The target is a DUF3887 domain-containing protein from Gammaproteobacteria. Its binding site combines helices, neighboring loops and a strand, with hydrophobic side chains set among charged ones.

Target sequence: MNGNNDHRADYFGCYGQTTEDALGQLLWVVEQALMAHESGDYQALRAVITDSLAGKITPAGFQRAHETLAPELGRQVSKRLLGALNRGGNPRLLFVARYEGAQDDILISVTFSNHTYPPLIDELWIE

The binder is a nanobody (VHH) that starts as: EVQLVESGGGLVQPGGSLRLSCAASGFTISSYTMSWVRQAPGKGLEWIGRIRSDGSTKYNPSLKSLVTISRDNSKNTLYLQMNSLRAEDTATYYCARFKLRYQIGSDDTYDYWGQGTTVTVSS

A model of the two together, with the target as the first chain:
Amino acid sequence: MNGNNDHRADYFGCYGQTTEDALGQLLWVVEQALMAHESGDYQALRAVITDSLAGKITPAGFQRAHETLAPELGRQVSKRLLGALNRGGNPRLLFVARYEGAQDDILISVTFSNHTYPPLIDELWIE
Amino acid sequence: EVQLVESGGGLVQPGGSLRLSCAASGFTISSYTMSWVRQAPGKGLEWIGRIRSDGSTKYNPSLKSLVTISRDNSKNTLYLQMNSLRAEDTATYYCARFKLRYQIGSDDTYDYWGQGTTVTVSS
């Protein structure tokens, strides 16, 4: 057995000691990103994502997505955390969501950078 | 291999009508939401409408009175009926298969596109 100084990476460590402690900080960020998507507020989205993710998004493309994709989903009815994954040391949260405009359950997958403070989203997928 | 092939484009006079077809292969079109999208010369993409697996349709409000989307599941083919065509409807018309899977803030809603069919409305 390795000694106590052999800490395995806690992919939530910068945000709390347990998944539960970290969720308070992480869930707020998720909600800001989803609200920005639904409202078409690029600056609100930009405030909660990494530079890496921002480099994949243009303001014009974000606006087009808001005009085409968001209406297909409609308003979010519910969201439930399914669990958390370690993705290369980055926390990834998985949610099942229901939307007004979707017949199927929707998977929301959110990966945070593992060392930013405040927490920033590096990937957010809607499936 | 998934393929979408549009056809039915061409030259049409103002006020005319045209039906475009999109033949699908490699998947069953009734299992997916399918869209029509157009691009006028020098312009961006404009969404026309979509048909869901359950047959329900939704249209761009500015085009709703002019277009109808339908499909024939036995032929695995999507259709766009266009009426009262005007010069501003000159564009390349694409069918596309909707995927819900996308990164937030991206406009990448479709995983497969056809090559397009060109409609020219000449006054």

Target–binder complexes are modeled, so every structure and outcome here is computed rather than measured. Numbering runs sequentially along each chain, without an antibody scheme. Each design makes replacements in the incumbent, the best binder so far.

## Design 1: positions 54, 100 and 102

Asp54 to Tyr in CDR2 accompanies Leu100 to Lys and Tyr102 to Gly in CDR3. Asp54 and Leu100 only graze the target, while Tyr102 hydrogen-bonds to target His37, rests against Leu69 and Ile126, and pairs with the Ile126 backbone.

The combination is predicted to be strongly deleterious, and no reliable complex emerges. Losing the tyrosine's packing is a plausible cause, but the three effects cannot be separated.

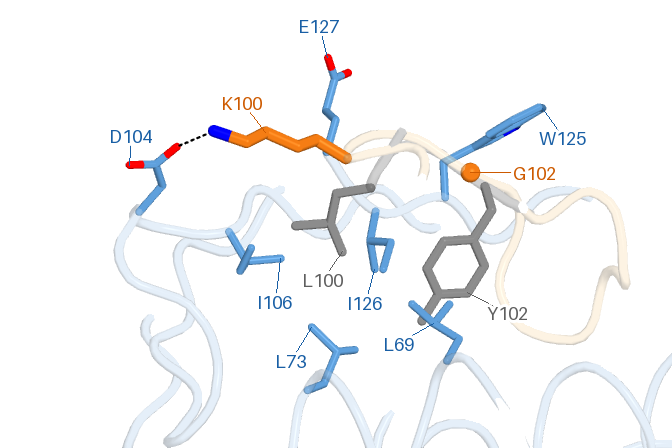
Tyr102 to Gly and Leu100 to Lys near target Leu69 and Ile126, with old side chains gray, new ones orange and target residues blue. The close-ups each come from a single predicted structure, whose polar contacts are dashed; only those that persist from model to model count as bonds in the text.

## Design 2: position 105

Gly105 to Asp alters a CDR3 residue that brushes target Ile57, Gly61, Phe62 and Ala65. The design scores far below the incumbent and cannot be placed with confidence. This largely nonpolar spot probably has little room for a carboxylate.

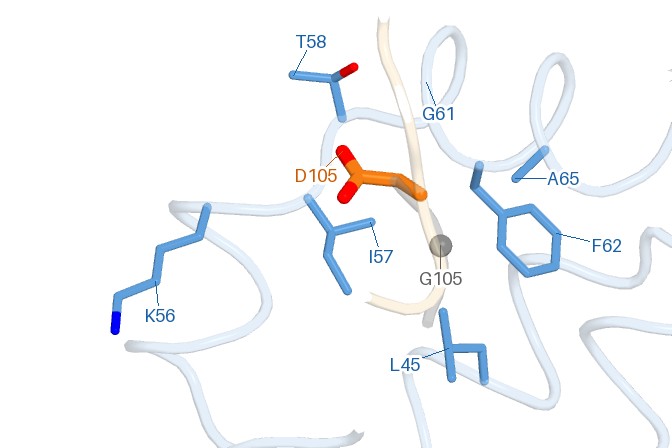
Gly105 to Asp beside target Ile57, Gly61, Phe62 and Ala65.

## Design 3: position 58

In CDR2, Lys58 to Arg replaces a side chain in light contact with target Pro71. This is predicted to boost binding greatly, and the design becomes the incumbent.

Arginine hydrogen-bonds to the backbone of target Pro71 and Glu72 and lies against Gly101, probably because its broad guanidinium can span two carbonyls. Binder Ser35 gains a hydrogen bond to target Glu72, and the binder's framework Leu45 engages target Arg64 and Glu67. Binder Arg50 and Arg52 lose their salt bridges to Glu72.

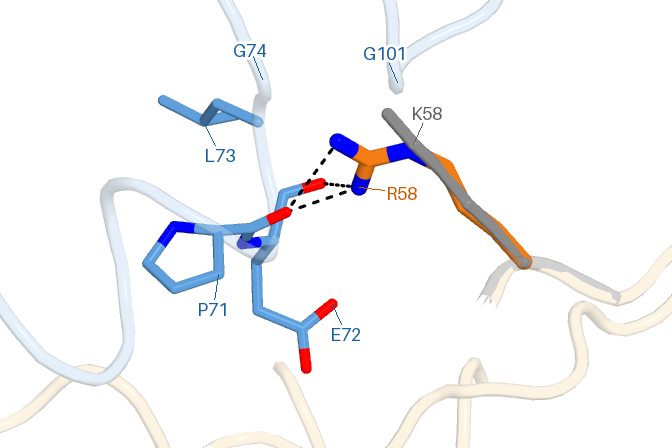
Lys58 to Arg near target Pro71, Glu72 and Gly101, with the old binder overlaid on the new pose.

## Design 4: position 58

Arg58 to Ala removes the group bonded to the backbone of target Pro71 and Glu72. The result is computed to be highly unfavorable. Alanine makes no lasting contact, and the new interactions of binder Ser35 and Leu45 vanish, suggesting that arginine anchors this arrangement.

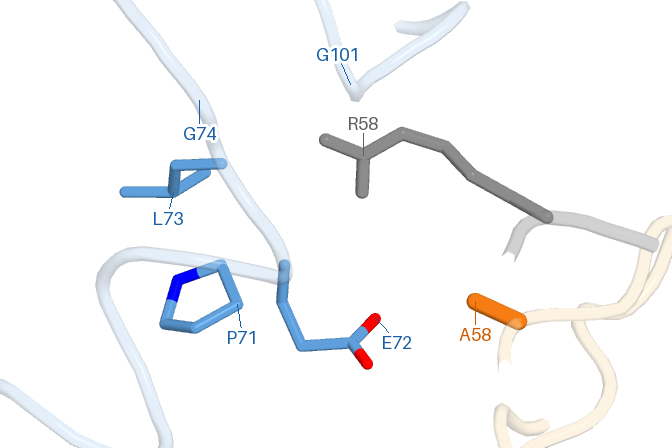
Arg58 to Ala beside target Pro71, Glu72 and Gly101.

## Design 5: position 100

Leu100 to Gly strips a CDR3 side chain that now lies against target Ile106, Ile126 and Glu127. The replacement is predicted to diminish binding. Glycine only skims Glu127, so lost hydrophobic packing is a likely cause.

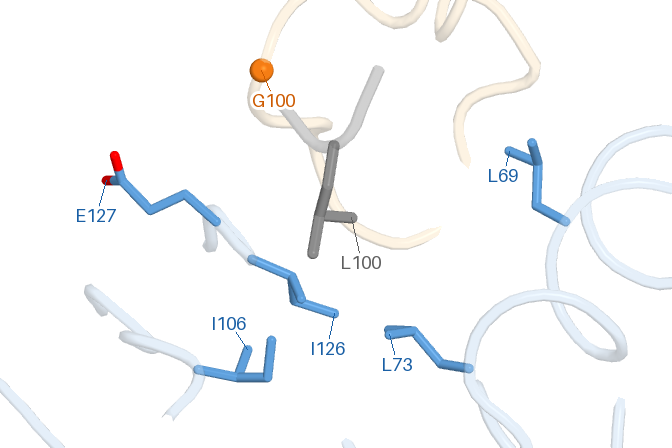
Leu100 to Gly near target Ile106, Ile126 and Glu127.

## Design 6: position 103

The binder's Gln103 to Phe affects a CDR3 residue that rests on target Trp125 and hydrogen-bonds to it. By the model, this design is far less likely to bind, and its placement is uncertain. A phenyl ring cannot supply the amide's hydrogen bond and may be too bulky.

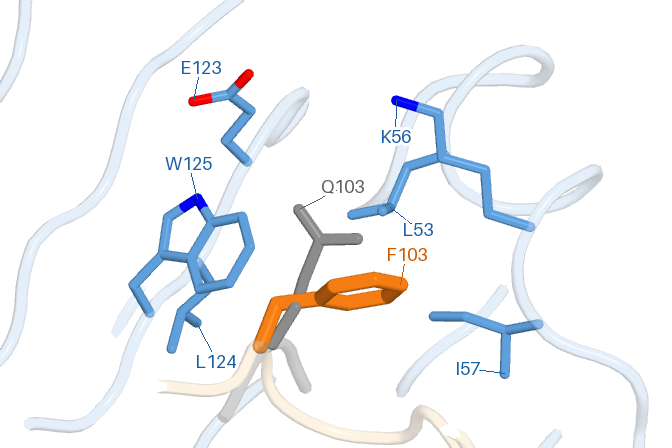
Gln103 to Phe near target Leu53 and Trp125.

## Design 7: position 104

Ile104 to Leu moves the branch point of a CDR3 side chain touching target His37, Leu45 and Leu124. The design scores above the incumbent and takes its place.

Leucine keeps the backbone hydrogen bond to target Leu124 and trades His37 for Ile57. Its shape may suit this hydrophobic pocket better.

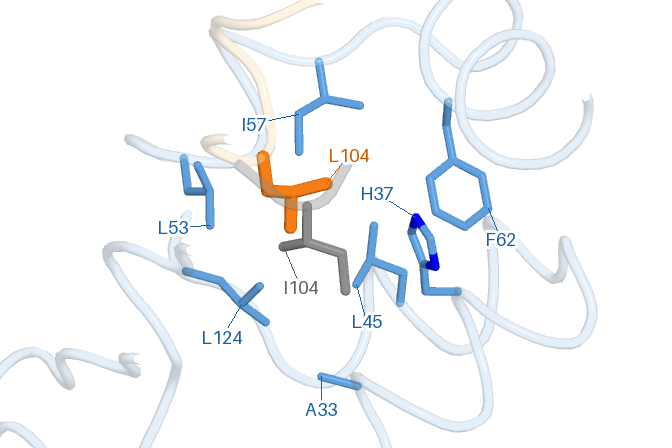
Ile104 to Leu among target His37, Leu45, Ile57 and Leu124.

## Design 8: position 109

Thr109 to Val removes the hydroxyl from a CDR3 residue that both contacts and hydrogen-bonds to target Thr68 and Leu69. The replacement is predicted to be about neutral, and threonine stays. Valine retains the packing without the bonds, so shape may matter more than polarity here.

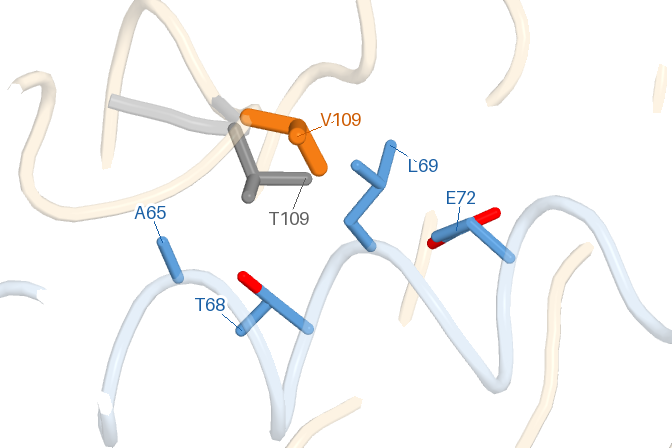
Thr109 to Val beside target Thr68 and Leu69.

## Design 9: position 108

Asp108 to Glu lengthens a CDR3 side chain in marginal contact with target Arg64. This is predicted to diminish binding sharply. Glutamate finds no stable partner on the target, and the contacts do not explain so large a penalty.

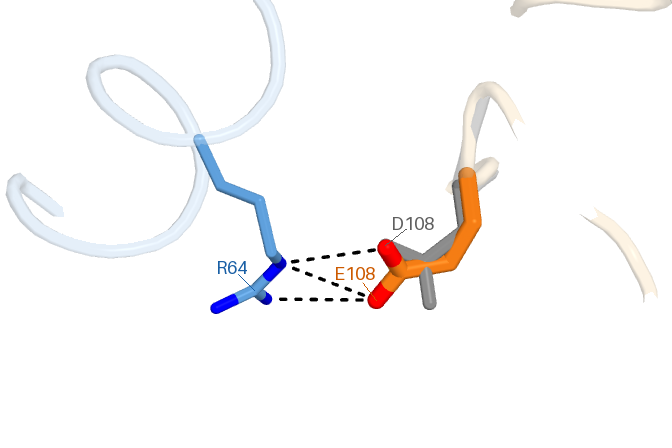
Asp108 to Glu near target Arg64.

## Design 10: position 104

Leu104 to Val shortens the side chain seated against target Leu45, Ile57 and Leu124. The design scores far below the incumbent.

Valine keeps the backbone bond and touches target His37, Leu124 and Ile126, but no longer reaches Leu45 or Ile57. Being smaller than both leucine and isoleucine, it probably underfills the pocket.

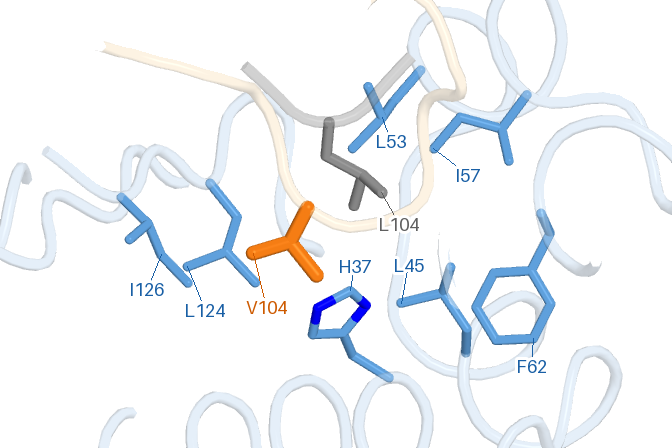
Leu104 to Val among target His37, Leu45, Ile57 and Leu124.

## Design 11: position 110

Tyr110 to Phe alters a CDR3 ring that lies against target Thr68 and Glu72 and hydrogen-bonds to the latter. The replacement is computed to be very unfavorable. Phenylalanine holds no persistent contact and the binder shifts, suggesting that the hydroxyl helps fix its orientation.

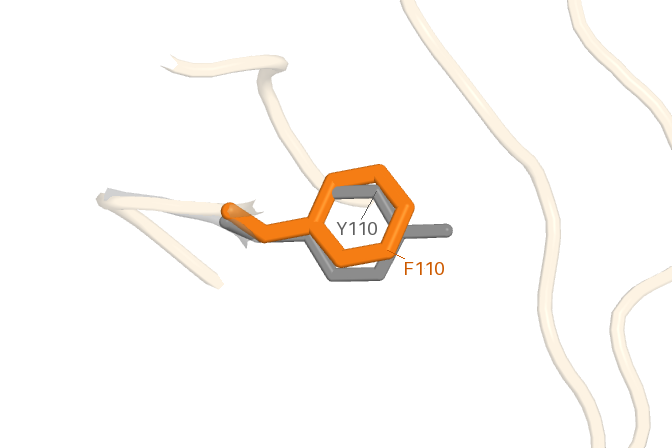
Tyr110 to Phe, with the old binder overlaid on the new pose.

## Design 12: position 35

In CDR1, Ser35 to Gly removes another hydroxyl bonded to target Glu72. The model makes this design much less likely to bind. Glycine has no consistent target contact and the binder moves, so the serine's bond probably helps position it too.

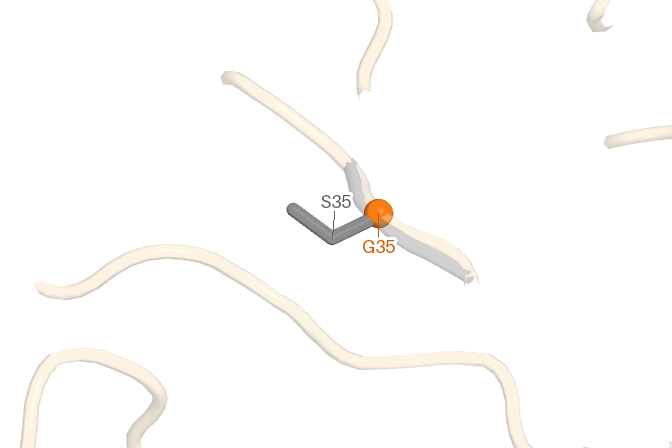
Ser35 to Gly, with the old binder overlaid on the new pose.

## Design 13: positions 98, 100 and 104

CDR3 receives Phe98 to Tyr, Leu100 to Val and Leu104 to Lys. Phe98 contacts target Leu69 and Glu72, Leu100 meets target Ile106, Ile126 and Glu127, and Leu104 fills the hydrophobic pocket.

Together they are predicted to be severely deleterious, and no dependable pose results. Burying lysine's charge is a likely problem, although the other replacements may contribute.

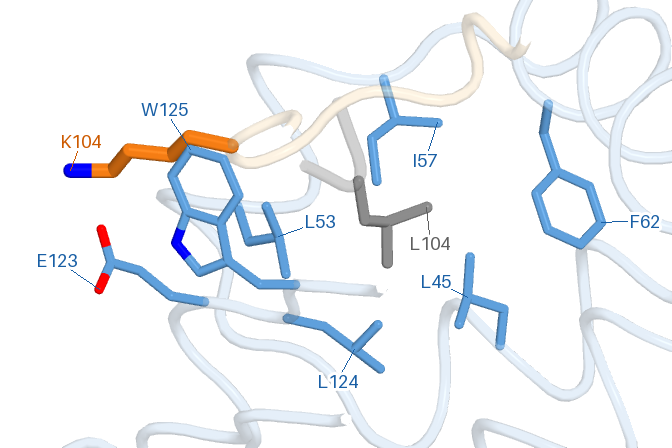
Leu104 to Lys among target Leu45, Ile57 and Leu124, with the variant overlaid on the earlier design's pose.

## Design 14: position 100

Leu100 to Gly returns, now alongside binder Leu104, again removing a side chain that covers target Ile106, Ile126 and Glu127. It scores far below the incumbent. Only a faint contact with Glu127 remains and the binder shifts, plausibly through lost packing and a more flexible loop.

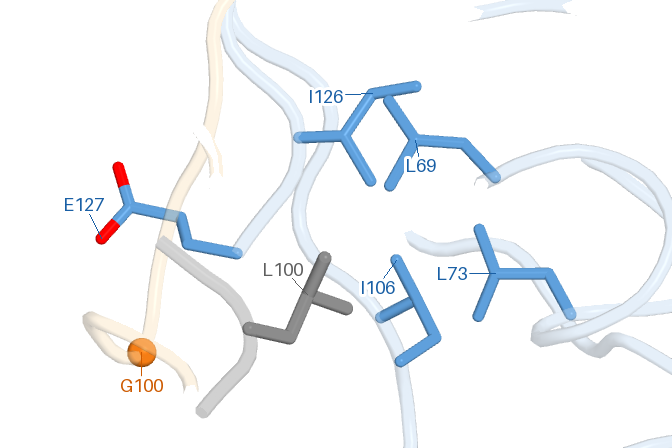
Leu100 to Gly near target Ile106, Ile126 and Glu127.

## Design 15: positions 99, 102 and 104

Lys99 to Asn, Tyr102 to Ile and Leu104 to Ile are combined in CDR3. Lys99 has no regular target partner, Tyr102 now touches target Ala65 and Leu69, and Leu104 meets target Leu45, Ile57 and Leu124. The set is predicted to be beneficial, and all three carry forward.

Asn99 also lacks a steady contact. Ile102 lies against target Leu69 and Ile126, Ile104 meets target His37, Leu124 and Ile126, and both preserve their backbone bonds to the strand. Beta-branched residues may suit this pairing if they are large enough. No single replacement can be credited, particularly as Ile104 scores below leucine in design 7.

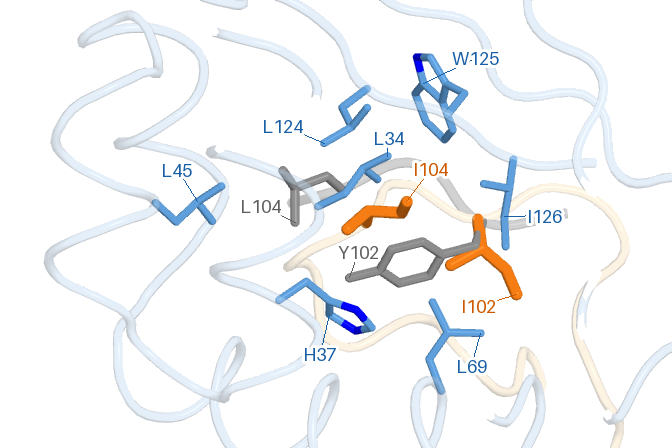
Leu104 to Ile and Tyr102 to Ile near target His37, Leu69, Leu124 and Ile126.

## Design 16: position 35

Ser35 to Arg puts a long, positive side chain in place of the hydroxyl bonded to target Glu72. This is computed to be strongly unfavorable. Arginine forms a salt bridge with Glu72, but binder Leu45 loses its hold on target Arg64 and Glu67. The extra bulk probably disrupts the surrounding fit.

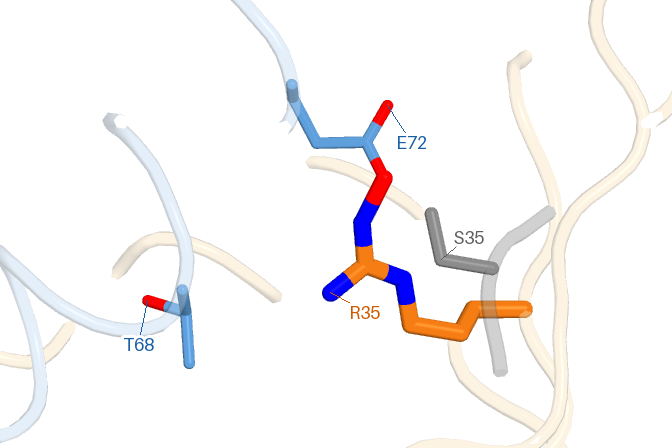
Ser35 to Arg beside target Thr68 and Glu72.

## Design 17: position 98

Phe98 to Val shrinks the CDR3 side chain resting on target Leu69 and Glu72. The design scores about level with the incumbent, which is retained. Valine merely grazes Glu72, suggesting that the ring's packing is dispensable here.

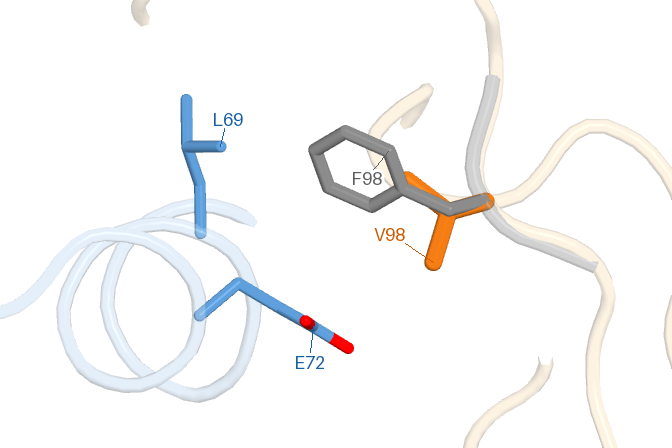
Phe98 to Val near target Leu69 and Glu72.

## What the predictions favor

Design 15 is the overall best, with a confidently modeled interface and predicted binding far above the start. Its net replacements are Lys58 to Arg, Lys99 to Asn and Tyr102 to Ile.

Final sequence: EVQLVESGGGLVQPGGSLRLSCAASGFTISSYTMSWVRQAPGKGLEWIGRIRSDGSTRYNPSLKSLVTISRDNSKNTLYLQMNSLRAEDTATYYCARFNLRIQIGSDDTYDYWGQGTTVTVSS

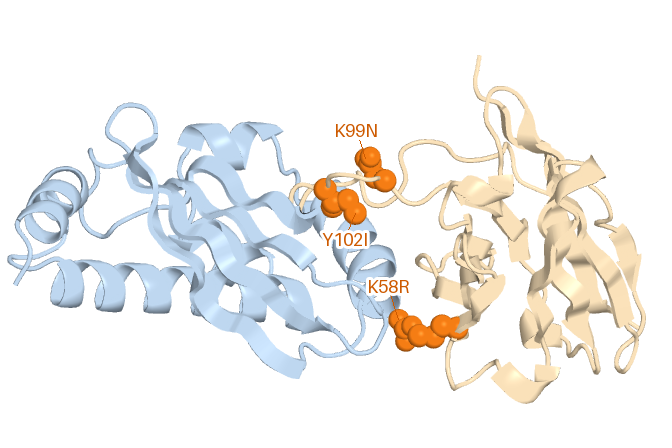
The final complex, with the target pale blue, the binder pale orange and side chains that differ from the start as orange spheres.

The predictions favor a CDR3 whose positions 102 and 104 pair with the backbone of target Ile126 and Leu124. Both call for substantial packing side chains: isoleucine or tyrosine at 102, and leucine or isoleucine at 104. Nearby, they favor binder Leu100, Gln103 against target Trp125, and glycine at 105.

Around target Glu72, the preferred binder offers hydroxyls from Ser35 and Tyr110, while its Arg58 reaches the target backbone. Binder positions 98 and 109 each tolerate valine.

The models argue against removing those two hydroxyls, shrinking binder positions 58, 100 or 104, adding bulk at 35 or 103, lengthening Asp108, or placing charge at 105 and probably 104.